Designing a minibinder against MarR

The target was the multiple antibiotic resistance protein MarR from a Burkholderiaceae bacterium.

Target sequence: MTRHYDAYVAPTGLKNTQYSLLSHVVLLGPIKPSALAARMRLDASTLTRNLQPLVAQGWLTQGPGDDARSRLIEATEAGRAKRTEGQRAWKQAQLALNARLGSDRVAALHALIDDCMAQLDAADDDQGEVR

Starting binder: SLYDEYLDRLRAANETDDFMALFREAMRELRKAGLSRRQLKEFVVDASFAADAMLGRMLERKERAQ

Modelled complex:
Amino acid sequence: MTRHYDAYVAPTGLKNTQYSLLSHVVLLGPIKPSALAARMRLDASTLTRNLQPLVAQGWLTQGPGDDARSRLIEATEAGRAKRTEGQRAWKQAQLALNARLGSDRVAALHALIDDCMAQLDAADDDQGEVR
Amino acid sequence: SLYDEYLDRLRAANETDDFMALFREAMRELRKAGLSRRQLKEFVVDASFAADAMLGRMLERKERAQ
């Protein structure tokens, strides 16, 4: 993550990597560590180290999965609220980046991604996962 | 996987127009491949981080060159 995004997210108490990890767990969880690592393209040791502070803060849990190696990672209510704070800060970073780059194409890129997510959030055809 | 292949290509993109074209293609092809709404949302989250990483590299290059 660039220094630009770190500056905007830091007041929330999150590093960029923590915001990214928290966001993936909010969307994907409950999830096994190996699956989360694969989704984020992290090795297992890096994921393990990154999870520890978020679990310690009470934002994630490593629940009682089928065994200790397969224990599921899930966001808590506090973790979901913290992710919302981080998401707002991240959007502010995007807006500032758009202004500094000075390109309508950057704004179009963010709008494309945001519109796609909004359409998926509005759809009624999901497969039963928490929304 | 098709998911990972597209995400790799997005992470390698260095121009906004190329990224947007790849993203649109990826969404079409992943839907054709039968990914669920949840899986498509996962892809959009991953793509969003890739896009912001690319823009950050562009900003860093611009600021050093200027």
């Amino acid at each position: 993550m660039t220094r630009h995004y770190d500056a905007y997210v830091a007041p929330t108490g999150l590093k960029n990597t923590q915001y990214s990890l928290l966001s993936h767990v909010v969307l994907l969880g409950p999830i096994k560590p190996s699956a989360l690592a694969a989704r984020m393209r992290l090795d297992a040791s890096t994921l393990t180290r990154n999870l520890q502070p978020l679990v310690a803060q009470g934002w994630l849990t490593q629940g009682p999965g089928d065994d200790a190696r397969s224990r599921l990672i899930e966001a808590t209510e506090a973790g979901r609220a913290k992710r919302t704070e981080g998401q707002r800060a991240w959007k502010q970073a995007q807006l500032a980046l758009n202004a500094r780059l000075g390109s309508d194409r950057v704004a179009a890129l963010h709008a494309l991604i945001d519109d796609c997510m909004a359409q998926l959030d509005a759809a009624d055809d999901d497969q039963g996962e928490v929304r | 996987s098709l998911y990972d292949e597209y995400l790799d290509r997005l992470r390698a993109a260095n121009e906004t127009d190329d990224f947007m074209a790849l993203f649109r293609e990826a969404m079409r092809e992943l839907r054709k491949a039968g990914l669920s709404r949840r899986q498509l949302k996962e892809f959009v989250v991953d793509a969003s981080f890739a896009a912001d990483a690319m823009l950050g590299r562009m900003l860093e290059r611009k600021e050093r060159a200027q």

Every structure and outcome here was computed, and none was measured.

Relative to the starting design, our first baseline, T16E made the predicted interaction neither stronger nor weaker. In the binder's second helix, Thr16 had only grazed the target's Arg105 and Leu109. Glutamate lay against Arg105 and Val106, but formed no salt bridge.

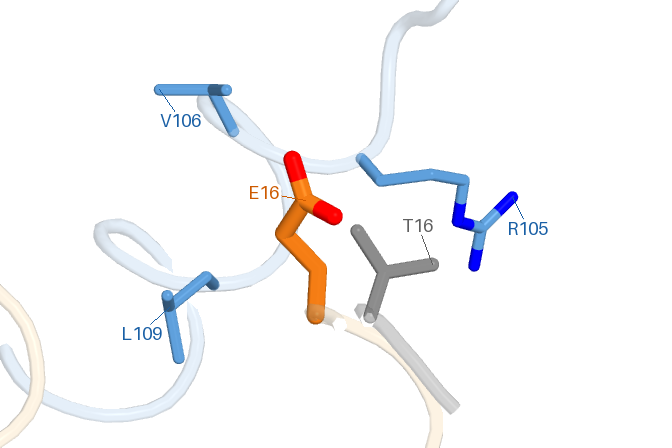
T16E near the target's Arg105, Val106 and Leu109, with the old side chain gray, the new one orange and target residues blue. These views use one predicted model apiece and draw its polar contacts as dashes; the text counts only contacts that most of the models share.

The next variant, S36Y with R37H, conferred no change in predicted binding. Neither serine nor tyrosine at loop position 36 held a steady contact. In the third helix, histidine rested on the target's Leu120 and Ala123, just as Arg37 had.

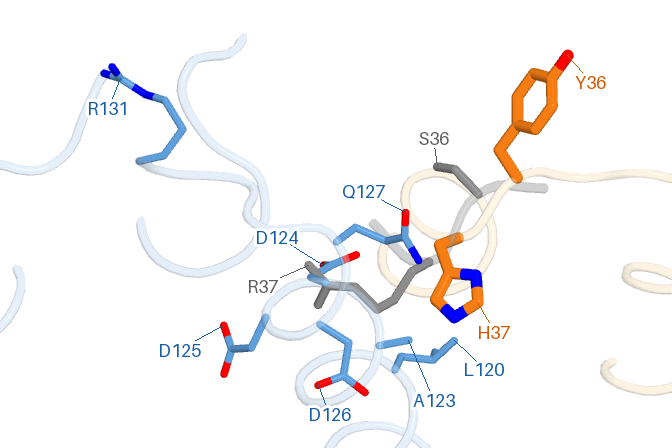
R37H and S36Y, with target residues including Leu120 and Ala123.

We then come to R37K with V45A, which had no net effect on modelled binding. Lysine kept the contact with the target's Ala123 but lost Leu120, while alanine, also in the third helix, still reached the target's Leu27. Both positions seemed to tolerate a smaller side chain.

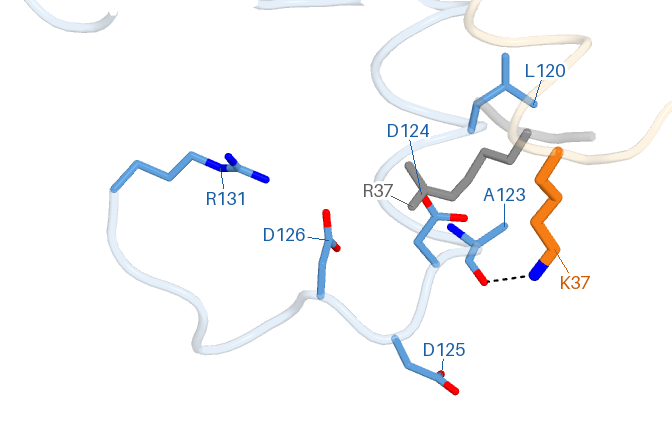
R37K beside the target's Leu120, Ala123 and Asp124.

Per the model, K32A probably did not alter affinity. This second-helix position had no steady contact with MarR before or after, so the baseline stayed.

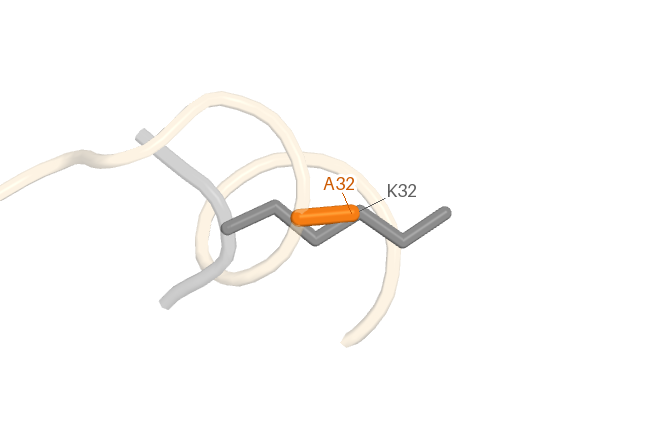
K32A, with no target residue close enough to draw.

D52L together with L59W made the predicted interaction weaker. In the third helix, Asp52 had hydrogen-bonded to the target's Tyr5, Trp90, Gln94 and His110. Leucine's side chain cannot make such bonds, and it merely leaned on Trp90. Tryptophan at 59 kept the target's Arg100 and traded Leu101 for His4 and Leu97. The lost polar network was a plausible cause, though the two substitutions were not separated.

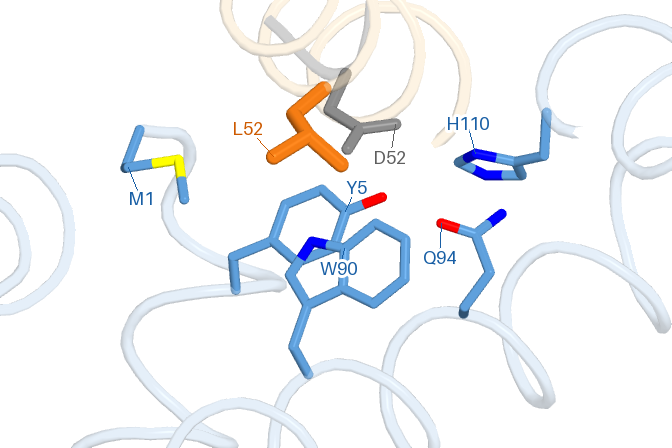
D52L among the target's Tyr5, Trp90, Gln94 and His110.

Judged against the baseline, M27F with M58L left predicted binding unchanged. Phenylalanine in the second helix added the target's Leu120 to the Cys116 contact that methionine had made, to no evident benefit. In the third helix, both Met58 and Leu58 only brushed the target's Leu101.

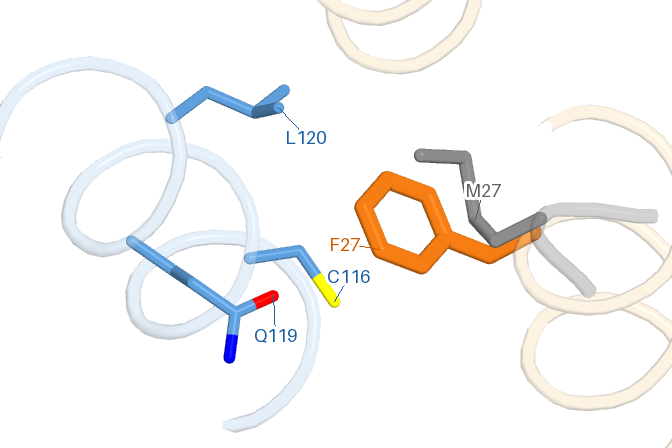
M27F near the target's Cys116, Gln119 and Leu120.

With L55E, what followed for modelled binding was no net effect. Leu55, in the third helix, had sat among the target's Leu97, Leu101, Val106, Leu109 and His110. Glutamate gave up Leu101 and Leu109 but hydrogen-bonded to His110, which may have offset the cost of placing a charge in greasy surroundings.

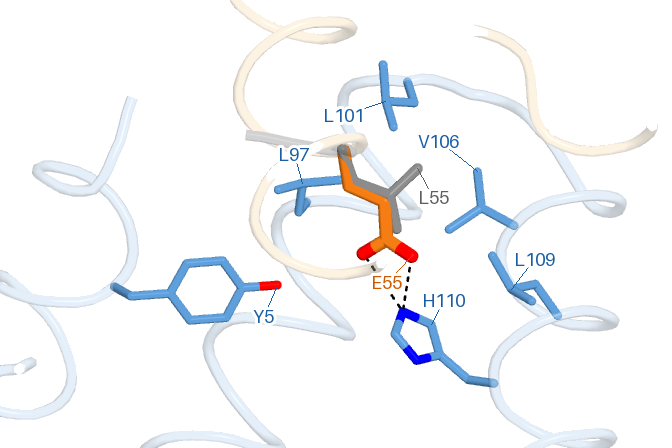
L55E among the target's Leu97, Leu101, Val106, Leu109 and His110.

Y3M, in the first helix, probably boosted affinity, according to the model. Tyrosine and methionine alike only skimmed the target's Arg39, so the local contacts did not explain it. Elsewhere, binder Val44 gained the target's Leu120 and binder Val45 gained His24, while binder Met27 left Cys116. This variant became the baseline.

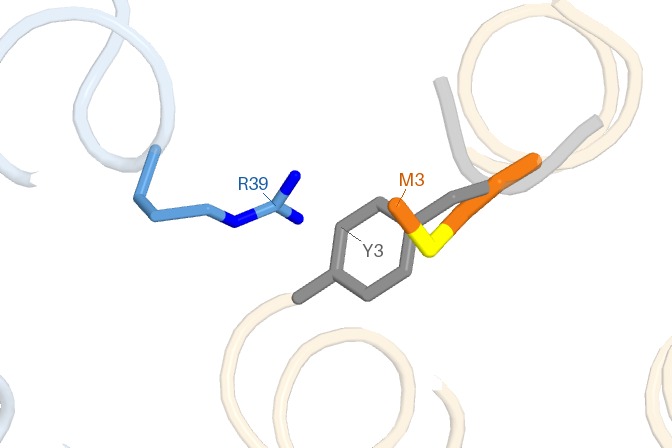
Y3M near the target's Arg39.

Relative to that baseline, R11Y weakened the predicted interaction. Arg11, in the first helix, lay against the target's Arg41, one positive charge beside another. You might expect tyrosine to help, since it removed the repulsion and kept the contact. But binder Val44 lost its hold on the target's Leu120, which may have mattered more.

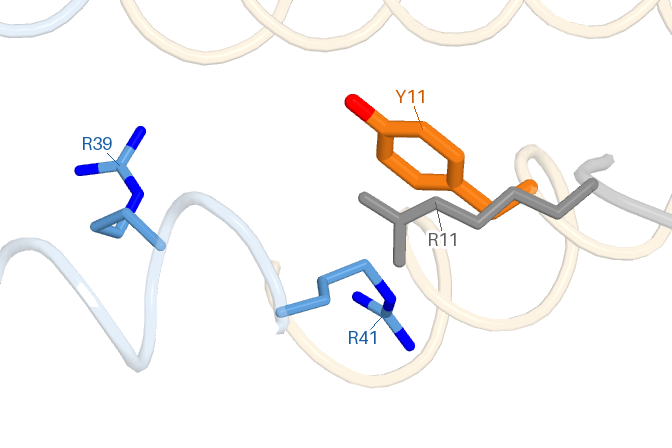
R11Y beside the target's Arg39 and Arg41.

R11W also conferred diminished binding in the prediction. The tryptophan hardly reached the target's Arg41, and binder Val44 again came away from Leu120. An aromatic ring here was apparently not enough on its own.

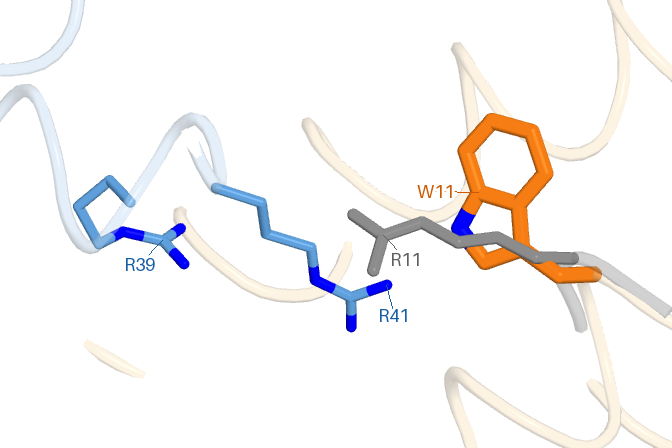
R11W beside the target's Arg39 and Arg41.

Next the binder was changed by R11W and A47G together, and predicted binding was enhanced. This time tryptophan settled against the target's Arg41, a favorable kind of partner for an aromatic ring. Position 47, in the third helix, only grazed the target's Ile113 as either residue. Binder Asp4 gained a salt bridge to the target's Arg39, binder Asp46 left His24 and Arg39 to pair with Arg41, and binder Phe49 gained Trp90. Glycine was the only difference from the previous variant, so perhaps removing a methyl group let the helices reseat. It was never tried alone, and both substitutions were carried forward.

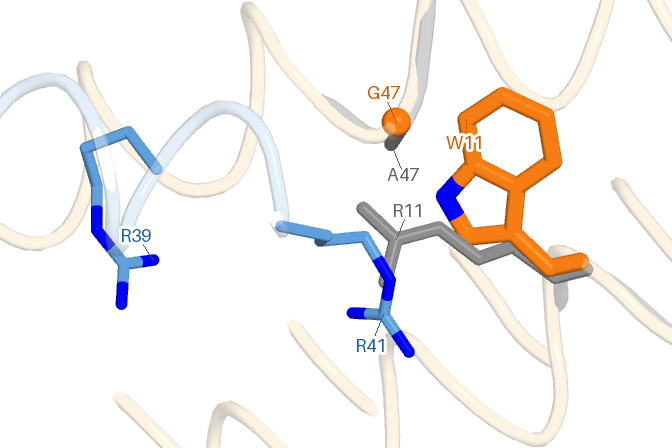
The R11W and A47G variant, with the target's Arg39 and Arg41.

Per the model, D46T with L55A probably raised affinity. Threonine exchanged Asp46's salt bridge for a hydrogen bond to the target's His24. Alanine kept only the target's Leu97, giving up Val106, Leu109 and His110, while binder Met58 picked up Val106 and binder Thr16 picked up Arg105 and Leu109. Those neighbors may have compensated for the smaller side chain. Neither substitution could be credited alone, and the pair entered the baseline.

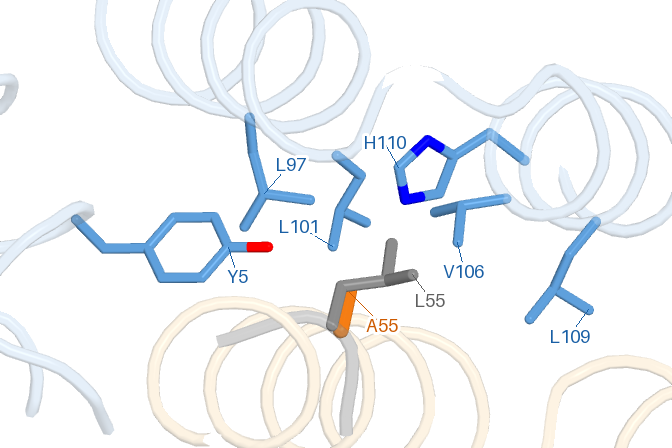
L55A among the target's Leu97, Val106, Leu109 and His110.

Against this baseline, K41E with A53T, both in the third helix, made the modelled interaction weaker. Binder Lys41 had lain on the target's Met117 and formed salt bridges with Asp121 and Asp124. Glutamate touched Leu120 instead and brought a negative charge close to Asp121. Position 53 had no steady contact either way, so the charge reversal was the likelier cause.

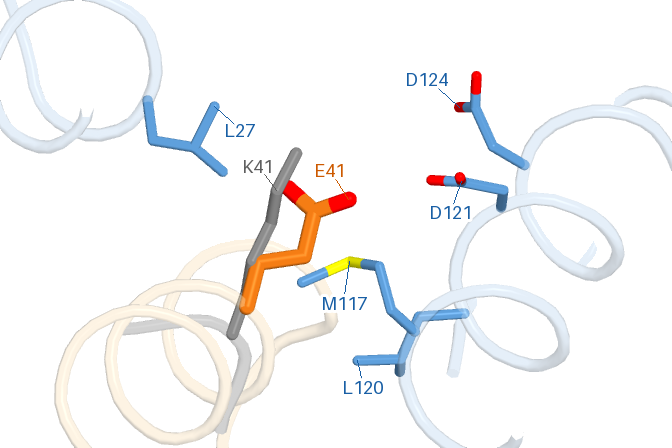
K41E near the target's Met117, Leu120, Asp121 and Asp124.

D52S with E60W conferred greatly diminished predicted binding. Serine still touched the target's Trp90, but of Asp52's hydrogen bonds it kept only the one to Gln94. Further along the helix, Glu60 had just brushed the target's Thr2 and Arg3, and tryptophan found no steady partner. I would suspect the short, uncharged serine, though this pair could not prove it.

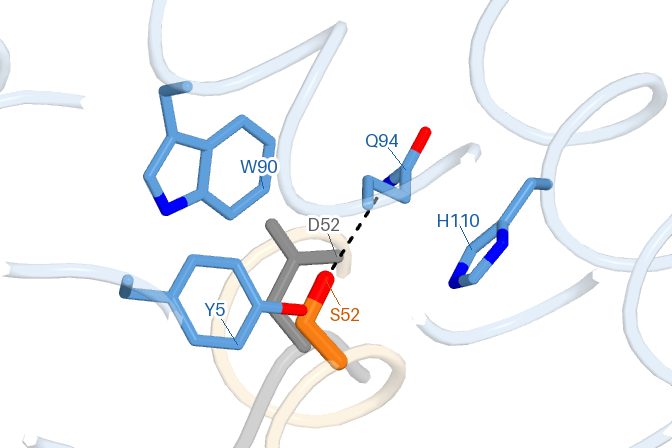
D52S among the target's Tyr5, Trp90, Gln94 and His110.

For F49M with G56L, what followed was a large impairment in modelled binding. In the third helix, Phe49 had spread its ring across the target's Tyr19, Ser20, Ser23, His24 and Trp90, and methionine retained only His24. Gly56 had lightly touched the target's Tyr5 and Leu97, whereas leucine pressed on Met1 and Leu97. The lost ring, the added bulk or both could have been responsible.

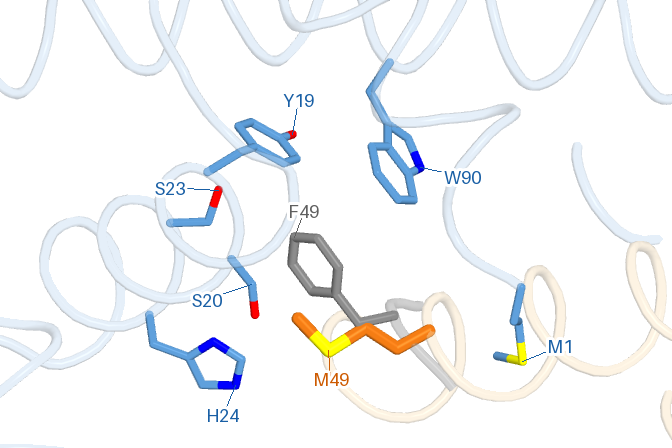
F49M beside the target's Tyr19, Ser20, Ser23, His24 and Trp90.

D52E, the model indicated, probably lowered affinity a great deal. Notice that the charge was unchanged. Glutamate still hydrogen-bonded to the target's Tyr5, Gln94 and His110, though no longer to Trp90. One extra methylene was enough, suggesting a site that demanded precise geometry.

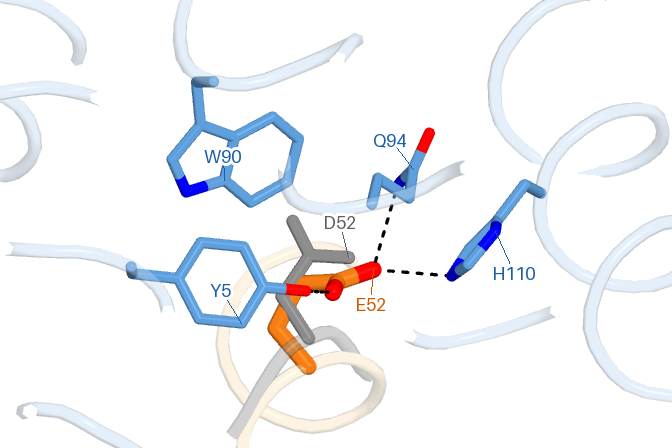
D52E among the target's Tyr5, Trp90, Gln94 and His110.

Relative to the baseline, D52H made the predicted interaction far weaker. Histidine touched the same target residues as aspartate but hydrogen-bonded only to Tyr5. Occupying the site apparently could not substitute for a short carboxylate accepting bonds from the groups around it.

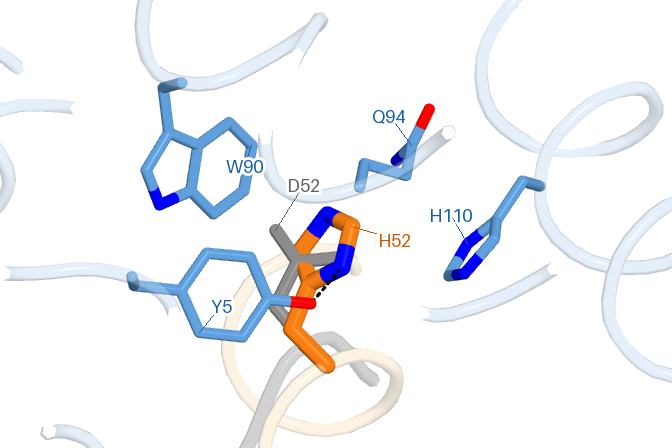
D52H among the target's Tyr5, Trp90, Gln94 and His110.

D8M with M58S conferred much poorer predicted binding. Asp8, in the first helix, had formed a salt bridge with the target's Arg41, and Met58 had rested on the target's Val106. Methionine cannot form that bridge, and serine offers little hydrophobic surface. The variant's placement on MarR was too uncertain, however, to read new contacts or assign blame.

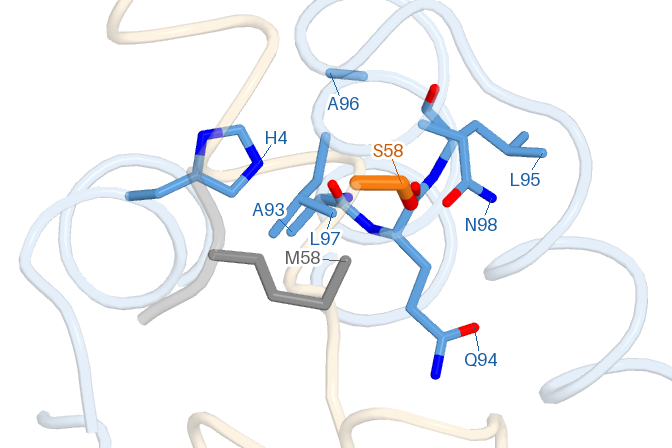
M58S, with the variant laid onto the earlier design's pose, near the target's Gln94, Leu97 and their neighbors.

The best design overall therefore carried Y3M, R11W, D46T, A47G and L55A. Its interface was modelled with confidence, and it was predicted to bind far better than the start.

Final binder: SLMDEYLDRLWAANETDDFMALFREAMRELRKAGLSRRQLKEFVVTGSFAADAMAGRMLERKERAQ

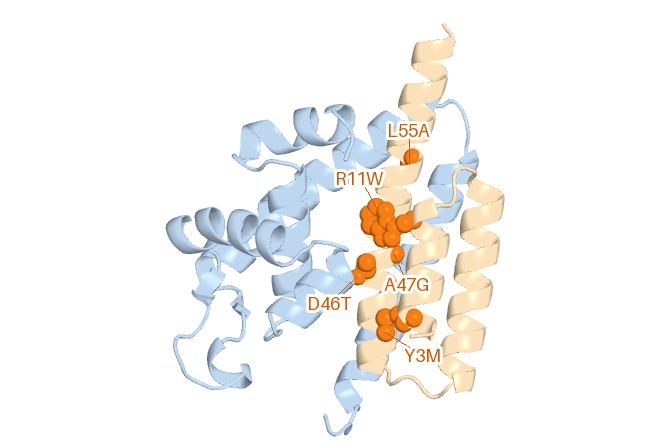
The final complex, with the target pale blue, the binder pale orange and the changed side chains as orange spheres.

So what does MarR want from a binder? Most clearly, the predictions favored aspartate at binder position 52, bonded to the target's Tyr5, Trp90, Gln94 and His110. Every variant that replaced it fared worse, even with glutamate. With less certainty, since the evidence came from paired changes, they favored an aromatic ring at 49, a positive charge at 41 facing the target's Asp121 and Asp124, and keeping binder Asp8 and Met58. The binder's hydrophobic Phe19, Met20, Phe23, Leu40 and Val44 covered the target helix from Ala108 to Leu120 in the final model, though they were never varied.

The predictions also favored methionine at binder position 3, tryptophan at 11 when accompanied by glycine at 47, and threonine at 46 paired with alanine at 55. Positions 16, 27, 32, 36, 37 and 45 tolerated the changes tried. What they argued against was an aromatic residue at 11 on its own, an acid at 41, leucine at 56 combined with loss of the ring at 49, and above all any disturbance of Asp52.